Designing a nanobody against a DUF4185 domain-containing protein

The target is a DUF4185 domain-containing protein from Bacteroidota: MATNERGDAREIVFGGKVTTGNGDWTSIPTAAIRANGTDYVHYFNMRNWTGWITNYSGLYKSTDNGMTWAKCESVSFSSYSNFGQVGYFKKDGYVYMIGTETGRDSSAKLARFLESEMENQGNYEYWEGTTGKWVKGNENLATVIINDKVGELSFIYNEKHKKWIIAYFNSDRYNITMRTAEDITGPWSEPYELASGRDYPQLYGSFFHPLSIKGDNLYFTMSMWMPYNAFLMKVQLADMGSF

The starting nanobody, numbered sequentially along its chain: QVQLVESGGGLVQAGDSLRLSCAASGRTKGSNEMGWFRQALGKEREFVAVIVLSVGITYYTDSVKGRFTISRDNAKNTVYLQMNSLKPEDTAVYYCARSRPYKLFGWYNENAYAYWGQGTQVTVSS

Computed backbone of the complex, before any changes:
């Protein structure tokens, strides 16, 4: 299971649950964020690992700093949603959400919402690039912002260089791919290889550390199946060519 | 649904070479790895080698490193295991395996694989 779970959090939320099917109705976290005083975890619910069948994506929330978690019933994404797997970043009172279908094969699309609207899915706004507008309440109008195979992802805004930076796993290149953009809506840069699976066997996840928001360095965690460790990585922005 | 068919097993002498083939058919979403496992009589099945189909990156268990080479022909949907300098302890049933969608387990773990071939016997006499 990809998820050698972040077992404590997932077990607490789903403790004692009886499931059916090949995936045992396991919830796989994709992103976390604190908004409007509440902690949230976005996840997808697995039905069948062999066929890659998911049930839905949703949110868990905690109002006691992660001591207890409850399902947020007001937010649900279908099994084929473009936001079955996401990253979050807060800026200027908004939560920005970049999403893909579950898995690693789809391109990325973009949404945002005010922090106070985290649990009000009907007020989520989706970026429609053909009109250049944010469209409320209809994720089907979201257009592609990154045309690639985008897996597990994380993004930030670097305040010193005034650029959005995304990192994601790309299965075709077997790497952590980085891209940058002046505006979150794009255009996003050509892909840059942030870390290679040749150098880091069995890598699968990369998440930016908040220290990446300022200064000339990117800090990110990287998870590998062998030796079952997460590593804190540092890369200088000047070493990535034109920045 | 994926089917895997191994071939190339047999009886050889210590020091000989043998090449196993695994032909894959059918579609899988998100499955980007194929590998070989082996099971000696009375032992648990163990990881031998894996190849990442998109980029050709390979990994081997320590006991075969330098002697075995996994390769692929994506046009034929086939992976190969070239086994050189064979030893009696390489005697086993060799199984081809194809990963689950989106690699959710480490490659050495049988649970990383959704599809398995029937196995082919390799016997190395001293």
């Amino acid at each position: 299971m990809a998820t050698n779970e972040r077992g404590d959090a997932r077990e607490i939320v789903f403790g004692g649950k009886v499931t059916t099917g090949n995936g045992d109705w396991t919830s796989i976290p994709t992103a976390a964020i604190r908004a409007n005083g509440t902690d949230y975890v976005h996840y997808f619910n697995m039905r069948n690992w062999t066929g890659w069948i998911t049930n839905y994506s949703g949110l868990y929330k905690s109002t006691d700093n992660g001591m207890t978690w409850a399902k947020c019933e007001s937010v649900s994404f279908s099994s084929y949603s473009n936001f079955g797997q996401v990253g979050y970043f807060k800026k200027d009172g908004y939560v920005y959400m970049i999403g893909t279908e579950t898995g690693r094969d789809s391109s990325a699309k973009l949404a945002r919402f005010l922090e106070s609207e985290m649990e009000n899915q009907g007020n989520y706004e989706y970026w429609e690039g053909t009109t250049g507008k944010w469209v409320k309440g209809n994720e089907n109008l979201a257009t592609v912002i990154i045309n690639d195979k985008v897996g597990e992802l994380s993004f930030i805004y670097n305040e010193k260089h005034k650029k959005w930076i995304i990192a994601y796993f790309n299965s075709d290149r077997y790497n952590i791919t980085m891209r940058t953009a002046e505006d979150i809506t794009g255009p996003w840069s050509e892909p840059y290889e942030l870390a290679s699976g040749r150098d880091y066997p069995q890598l699968y996840g990369s998440f930016f550390h908040p220290l990446s928001i300022k200064g000339d360095n990117l800090y990110f965690t990287m998870s590998m199946w062998m030796p079952y460790n997460a590593f804190l990585m540092k890369v200088q922005l000047a070493d990535m060519g034109s920045f | 649904q994926v089917q895997l068919v191994e071939s190339g097993g047999g009886l050889v002498q210590a020091g000989d070479s043998l090449r196993l083939s695994c032909a894959a058919s059918g579609r899988t979403k998100g499955s980007n790895e194929m590998g070989w496992f082996r099971q000696a009589l009375g032992k648990e099945r163990e990881f031998v080698a894996v190849i990442v189909l998109s980029v050709g990156i390979t990994y081997y268990t320590d006991s075969v490193k330098g002697r075995f080479t996994i390769s692929r022909d994506n046009a034929k949907n086939t992976v190969y295991l070239q086994m050189n300098s064979l030893k009696p302890e390489d005697t086993a049933v060799y199984y081809c395996a194809r990963s689950r969608p989106y690699k959710l387990f480490g490659w050495y773990n049988e649970n990383a694989y959704a599809y398995w071939g029937q196995g082919t016997q390799v016997t190395v006499s001293s």

All structures and effects described here come from computer prediction, and none has been measured.

What happens with Pro101Thr + Tyr102Leu in the nanobody's CDR3? The pair is predicted to weaken binding greatly. Pro101 originally rests against the target's Thr50 and Trp52, while Tyr102 lies against Trp52, Gly103, Arg104 and Asp105 and hydrogen-bonds to Asp105. The candidate has no reliable placement on the target. Leucine cannot make that side-chain bond, and losing proline may loosen the loop, but either swap could be responsible.

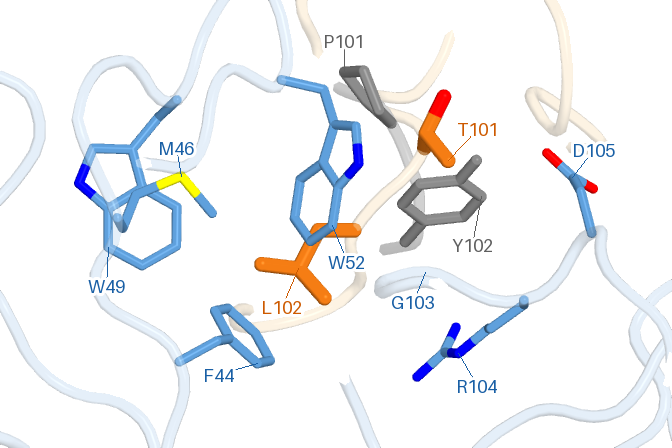
Pro101Thr + Tyr102Leu near the target's Trp52, Arg104 and Asp105, with old side chains gray, new ones orange and target residues blue. Here and below, any dashes link polar atoms that lie close in one sampled model; the text goes by what most predictions agree on, which may be fewer bonds.

How does Val55Thr + Leu104Met fare? It is computed to be strongly unfavorable. In the starting design, Val55 of CDR2 touches the target's Arg173 and Tyr174, and Leu104 of CDR3 touches its Trp49. Threonine puts a hydroxyl into a possibly hydrophobic contact, but the new pose is too uncertain to show the cause.

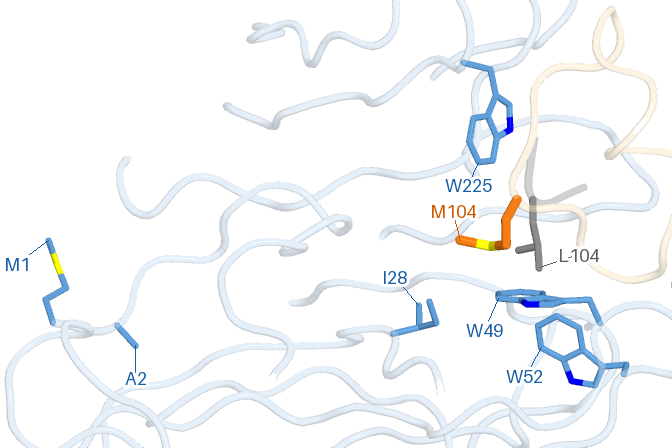
Leu104Met with the target's Ile28, Trp49, Trp52 and Trp225.

What does Phe105Arg do in CDR3? This swap is predicted to strengthen binding. Phenylalanine only grazes the target's Trp225, and arginine only grazes Thr19 and Trp225, so contacts do not explain the gain. The candidate becomes the best design so far.

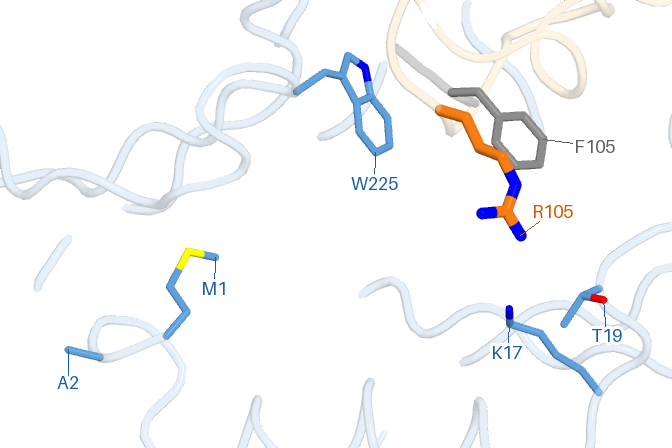
Phe105Arg beside the target's Lys17, Thr19 and Trp225.

What follows from Gly30Asn + Arg105Val? Predicted binding weakens sharply. In CDR1, Asn30 settles against the target's Asp105, which glycine merely brushed, while Val105 stays at the fringe of Trp225. Elsewhere, the nanobody's Pro101 loses contact with the target's Thr50. Replacing a flexible glycine may disturb the loops, though removing arginine could matter too.

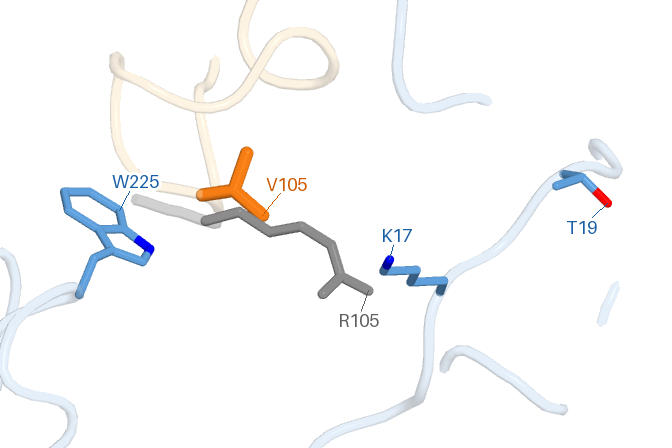
Arg105Val beside the target's Lys17, Thr19 and Trp225.

What about Leu104Met alone? Predicted binding is essentially unchanged, and leucine stays. It touches the target's Ile28 and Trp49 in the best design so far, whereas methionine finds no lasting partner. Those contacts seem dispensable, which casts suspicion on Val55Thr in the earlier pair, although that candidate also differed at position 105.

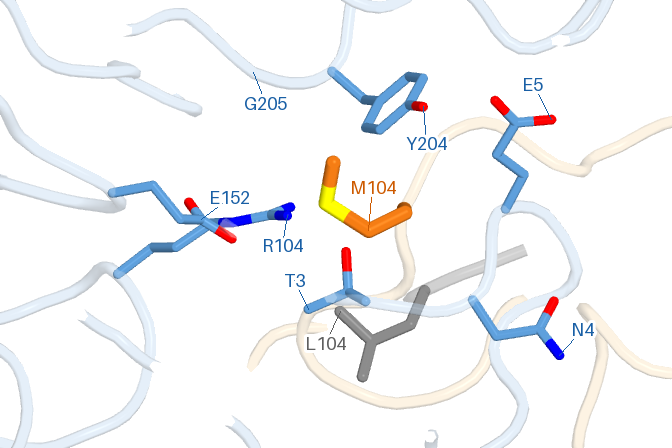
Leu104Met with the target's Glu5, Arg104, Glu152 and Tyr204.

How does CDR3 take Gly106Arg + Tyr108Lys? The combination is computed to be very unfavorable. Beforehand, Gly106 skims the target's Gln202 and Trp225, and Tyr108 leans on Met226. Afterward, no trustworthy pose emerges. Adding positive charges so close to the nanobody's Lys103 and Arg105 may overload the loop.

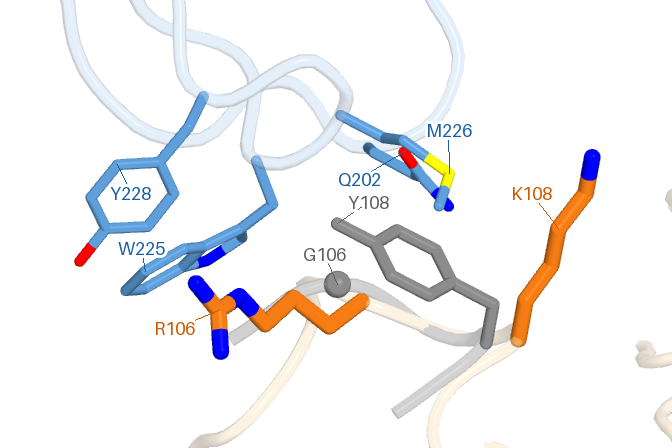
Gly106Arg + Tyr108Lys near the target's Gln202, Trp225, Met226 and Tyr228.

What comes of Glu33Arg + Tyr59Glu? These swaps are predicted to weaken binding severely, leaving the nanobody's position uncertain. At this stage, Glu33 in CDR1 makes only glancing contact with the target's Tyr174, and Tyr59 in CDR2 has no consistent partner. Such sparse contacts do not account for the loss.

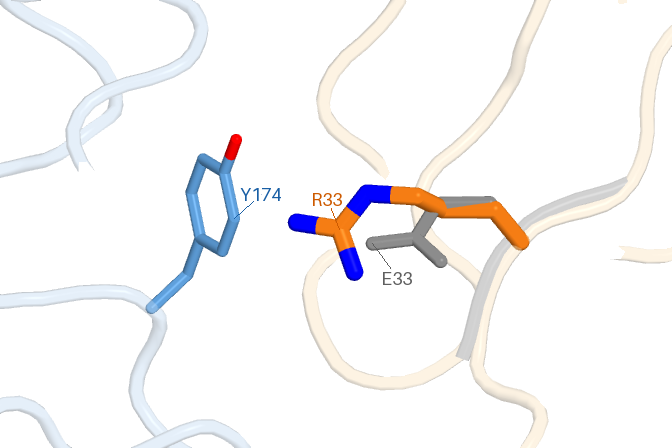
Glu33Arg, laid onto the earlier design's pose, beside the target's Tyr174.

And Val52Leu + Arg100Gly? Here the computed effect is heavily unfavorable, with no dependable pose. Val52 in CDR2 normally meets the target's Tyr174, while Arg100 in CDR3 lies on Trp49 and hydrogen-bonds to Thr50. Glycine leaves no side chain to cover that patch, and leucine may crowd Tyr174; their effects cannot be separated.

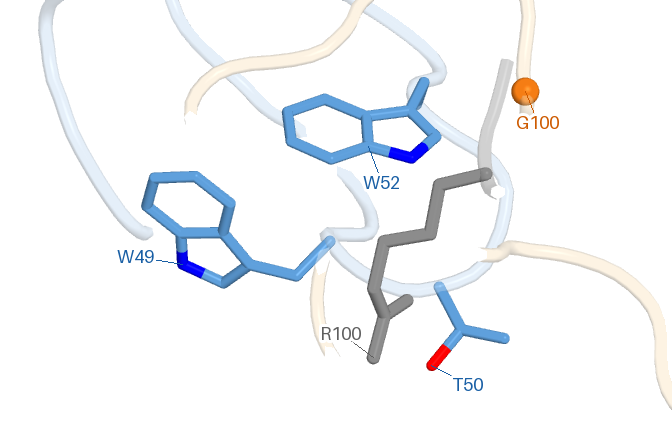
Arg100Gly with the target's Trp49, Thr50 and Trp52.

What is the effect of Arg100Phe + Lys103Leu in CDR3? Together they are predicted to strengthen binding, and both are carried forward. Phe100 gives up arginine's hydrogen bond but presses against the target's Trp49 and Thr50, a plausible home for an aromatic ring. Lys103 only skirted the target's Arg104 and Trp225, whereas Leu103 bonds to Arg104 through its backbone, perhaps helped by reduced charge repulsion. The nanobody's Arg105 gains a backbone hydrogen bond to Gln202 and its Trp107 reaches Met226, although its Ser54 loses a bond to Asp172.

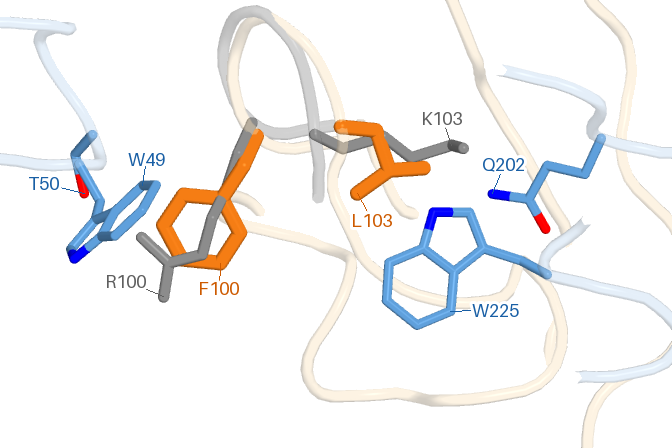
Arg100Phe + Lys103Leu among the target's Trp49, Thr50, Gln202 and Trp225.

How does Gly106Arg + Tyr108Asp turn out? It is computed to be favorable and becomes the best design so far. Arg106 lies against the target's Trp225 and Met226, filling space that glycine left, and Asp108 keeps tyrosine's contact with Met226. In CDR2, Ser54 regains its bond to the target's Asp172 and Tyr59 meets Pro201. Aspartate may balance the loop's charge better than lysine did, though positions 100 and 103 have also changed since that candidate.

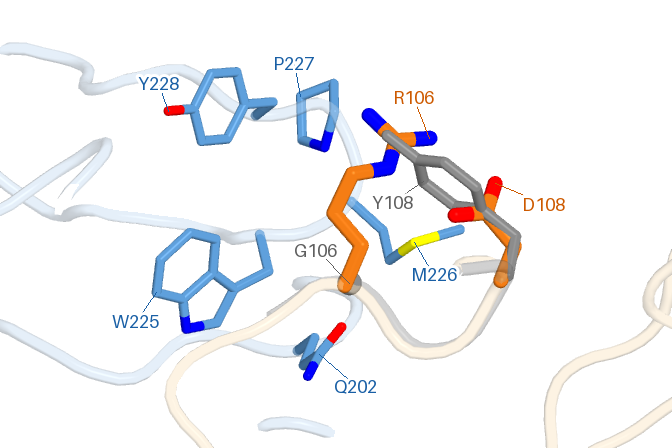
Gly106Arg + Tyr108Asp near the target's Gln202, Trp225, Met226 and Pro227.

What does Tyr59Ser do in CDR2? It is predicted to weaken binding. Tyrosine now rests on the target's Pro201 and Met226, and serine holds neither, probably because it is too short. Hydrogen bonds from the nanobody's Ser54 to Asp172 and from its Leu103 to Arg104 also disappear.

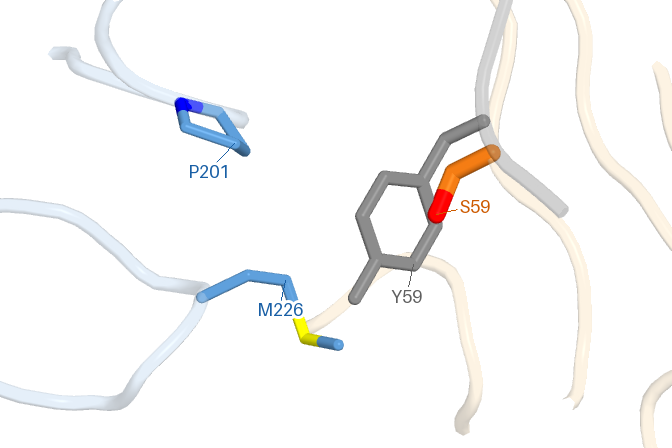
Tyr59Ser beside the target's Pro201 and Met226.

What happens with Arg106Phe? The computed result is unfavorable. Phenylalanine touches the target's Trp225 and Met226 just as arginine does, but the nanobody's Leu104 comes away from Trp49 and its Asp108 from Met226. Arginine's flexibility or charge may suit the surrounding loop better than a rigid ring.

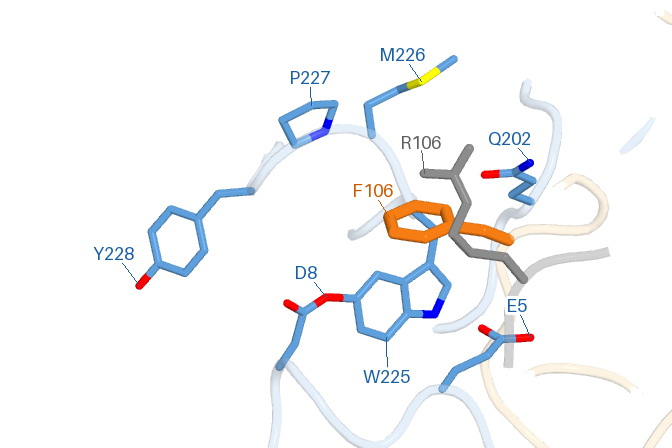
Arg106Phe with the target's Glu5, Asp8, Trp225 and Met226.

Where does Asn32Asp + Tyr115Arg lead? Binding is predicted to weaken. Asn32 in CDR1 hydrogen-bonds to the backbone of the target's Ser171, but aspartate, lacking the amide donor, makes no stable contact. In CDR3, Arg115 scarcely reaches the target's Thr50, where tyrosine sat. The nanobody's Ser54 also loses its hold on Ser171 and Asp172. Either swap may contribute.

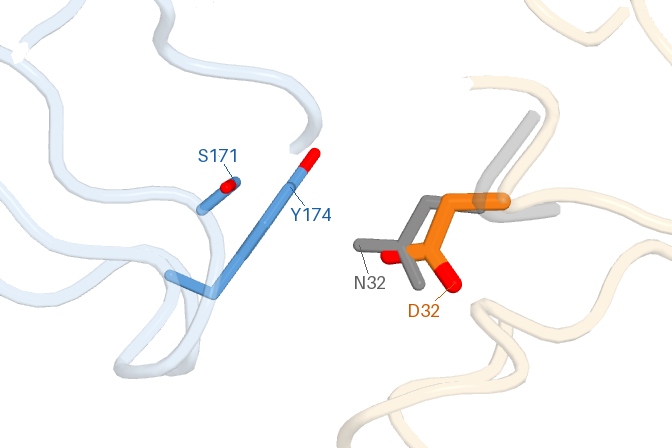
Asn32Asp near the target's Ser171 and Tyr174.

What about Ile57Phe in CDR2? The swap is computed to be roughly neutral and is not kept. Both side chains lie against the target's Tyr174, Gly197 and Arg198, suggesting room for either hydrophobic shape. The nanobody's Trp107 picks up Pro201, while its Leu103 drops the bond to Arg104.

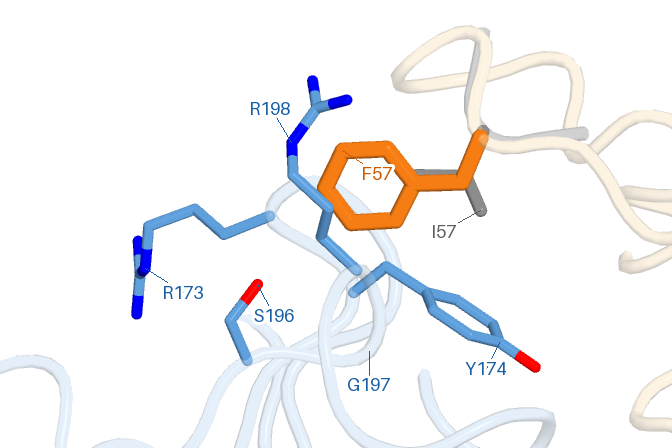
Ile57Phe among the target's Tyr174, Gly197 and Arg198.

How does Ser54Tyr + Trp107Asn perform? It is predicted to weaken binding considerably. Tyr54 still touches the target's Asp172 but lacks serine's hydrogen bonds to the Ser171 and Asp172 backbone. Asn107 bonds to the target's Gln202 but gives up tryptophan's broad packing against Tyr174, Gln202 and Met226. The nanobody's Ile57, Tyr59 and Arg105 lose contacts too. New hydrogen bonds from its Tyr59 to Tyr174 and its Tyr115 to Thr50 apparently cannot compensate.

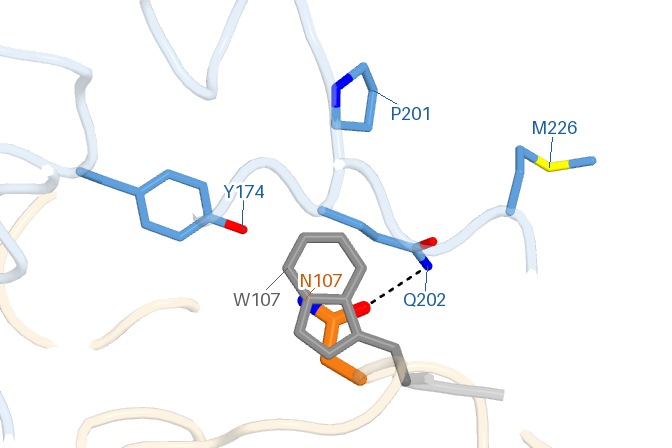
Trp107Asn with the target's Tyr174, Pro201, Gln202 and Met226.

Which design is best overall? It carries Arg100Phe + Lys103Leu + Phe105Arg + Gly106Arg + Tyr108Asp, all in CDR3. It has a confidently modelled interface and is predicted to bind far more strongly than the start. Its sequence is: QVQLVESGGGLVQAGDSLRLSCAASGRTKGSNEMGWFRQALGKEREFVAVIVLSVGITYYTDSVKGRFTISRDNAKNTVYLQMNSLKPEDTAVYYCARSFPYLLRRWDNENAYAYWGQGTQVTVSS

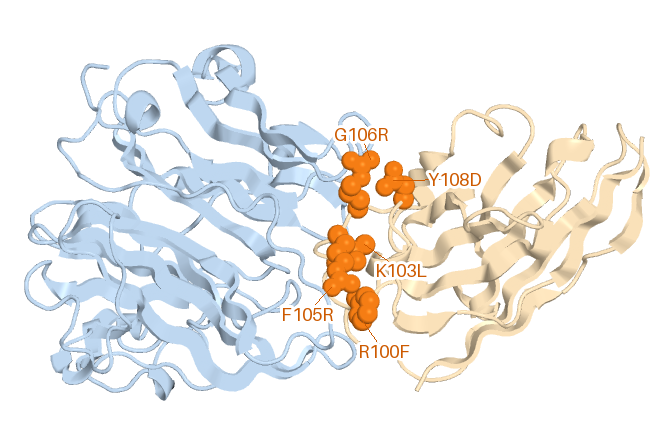
The final complex, with the target pale blue, the nanobody pale orange and side chains that differ from the start as orange spheres.

What does this target want from a binder? The predictions favor ring-bearing side chains at nanobody positions 100 to 102, covering the target's Trp49, Thr50 and Trp52, with Tyr102 bonding to Asp105 and Tyr115 adding to the Thr50 contact. Around the target's Tyr174, they favor hydrophobic residues at 52, 55 and 57 and tryptophan at 107, while Tyr59 covers Pro201 and Met226. Compact hydrogen-bond donors, Asn32 and Ser54, suit the backbone of the target's Ser171 and Asp172. Arginine is preferred at 105 and 106, alongside Leu103 and Asp108, and positions 57 and 104 tolerate some hydrophobic variation.

The predictions argue most directly against serine at 59 and phenylalanine at 105 or 106. With less certainty, since the evidence comes from paired swaps, they also discourage stripping the large side chains from 100, 102 or 107, replacing the donors at 32 and 54, and crowding CDR3 with positive charge.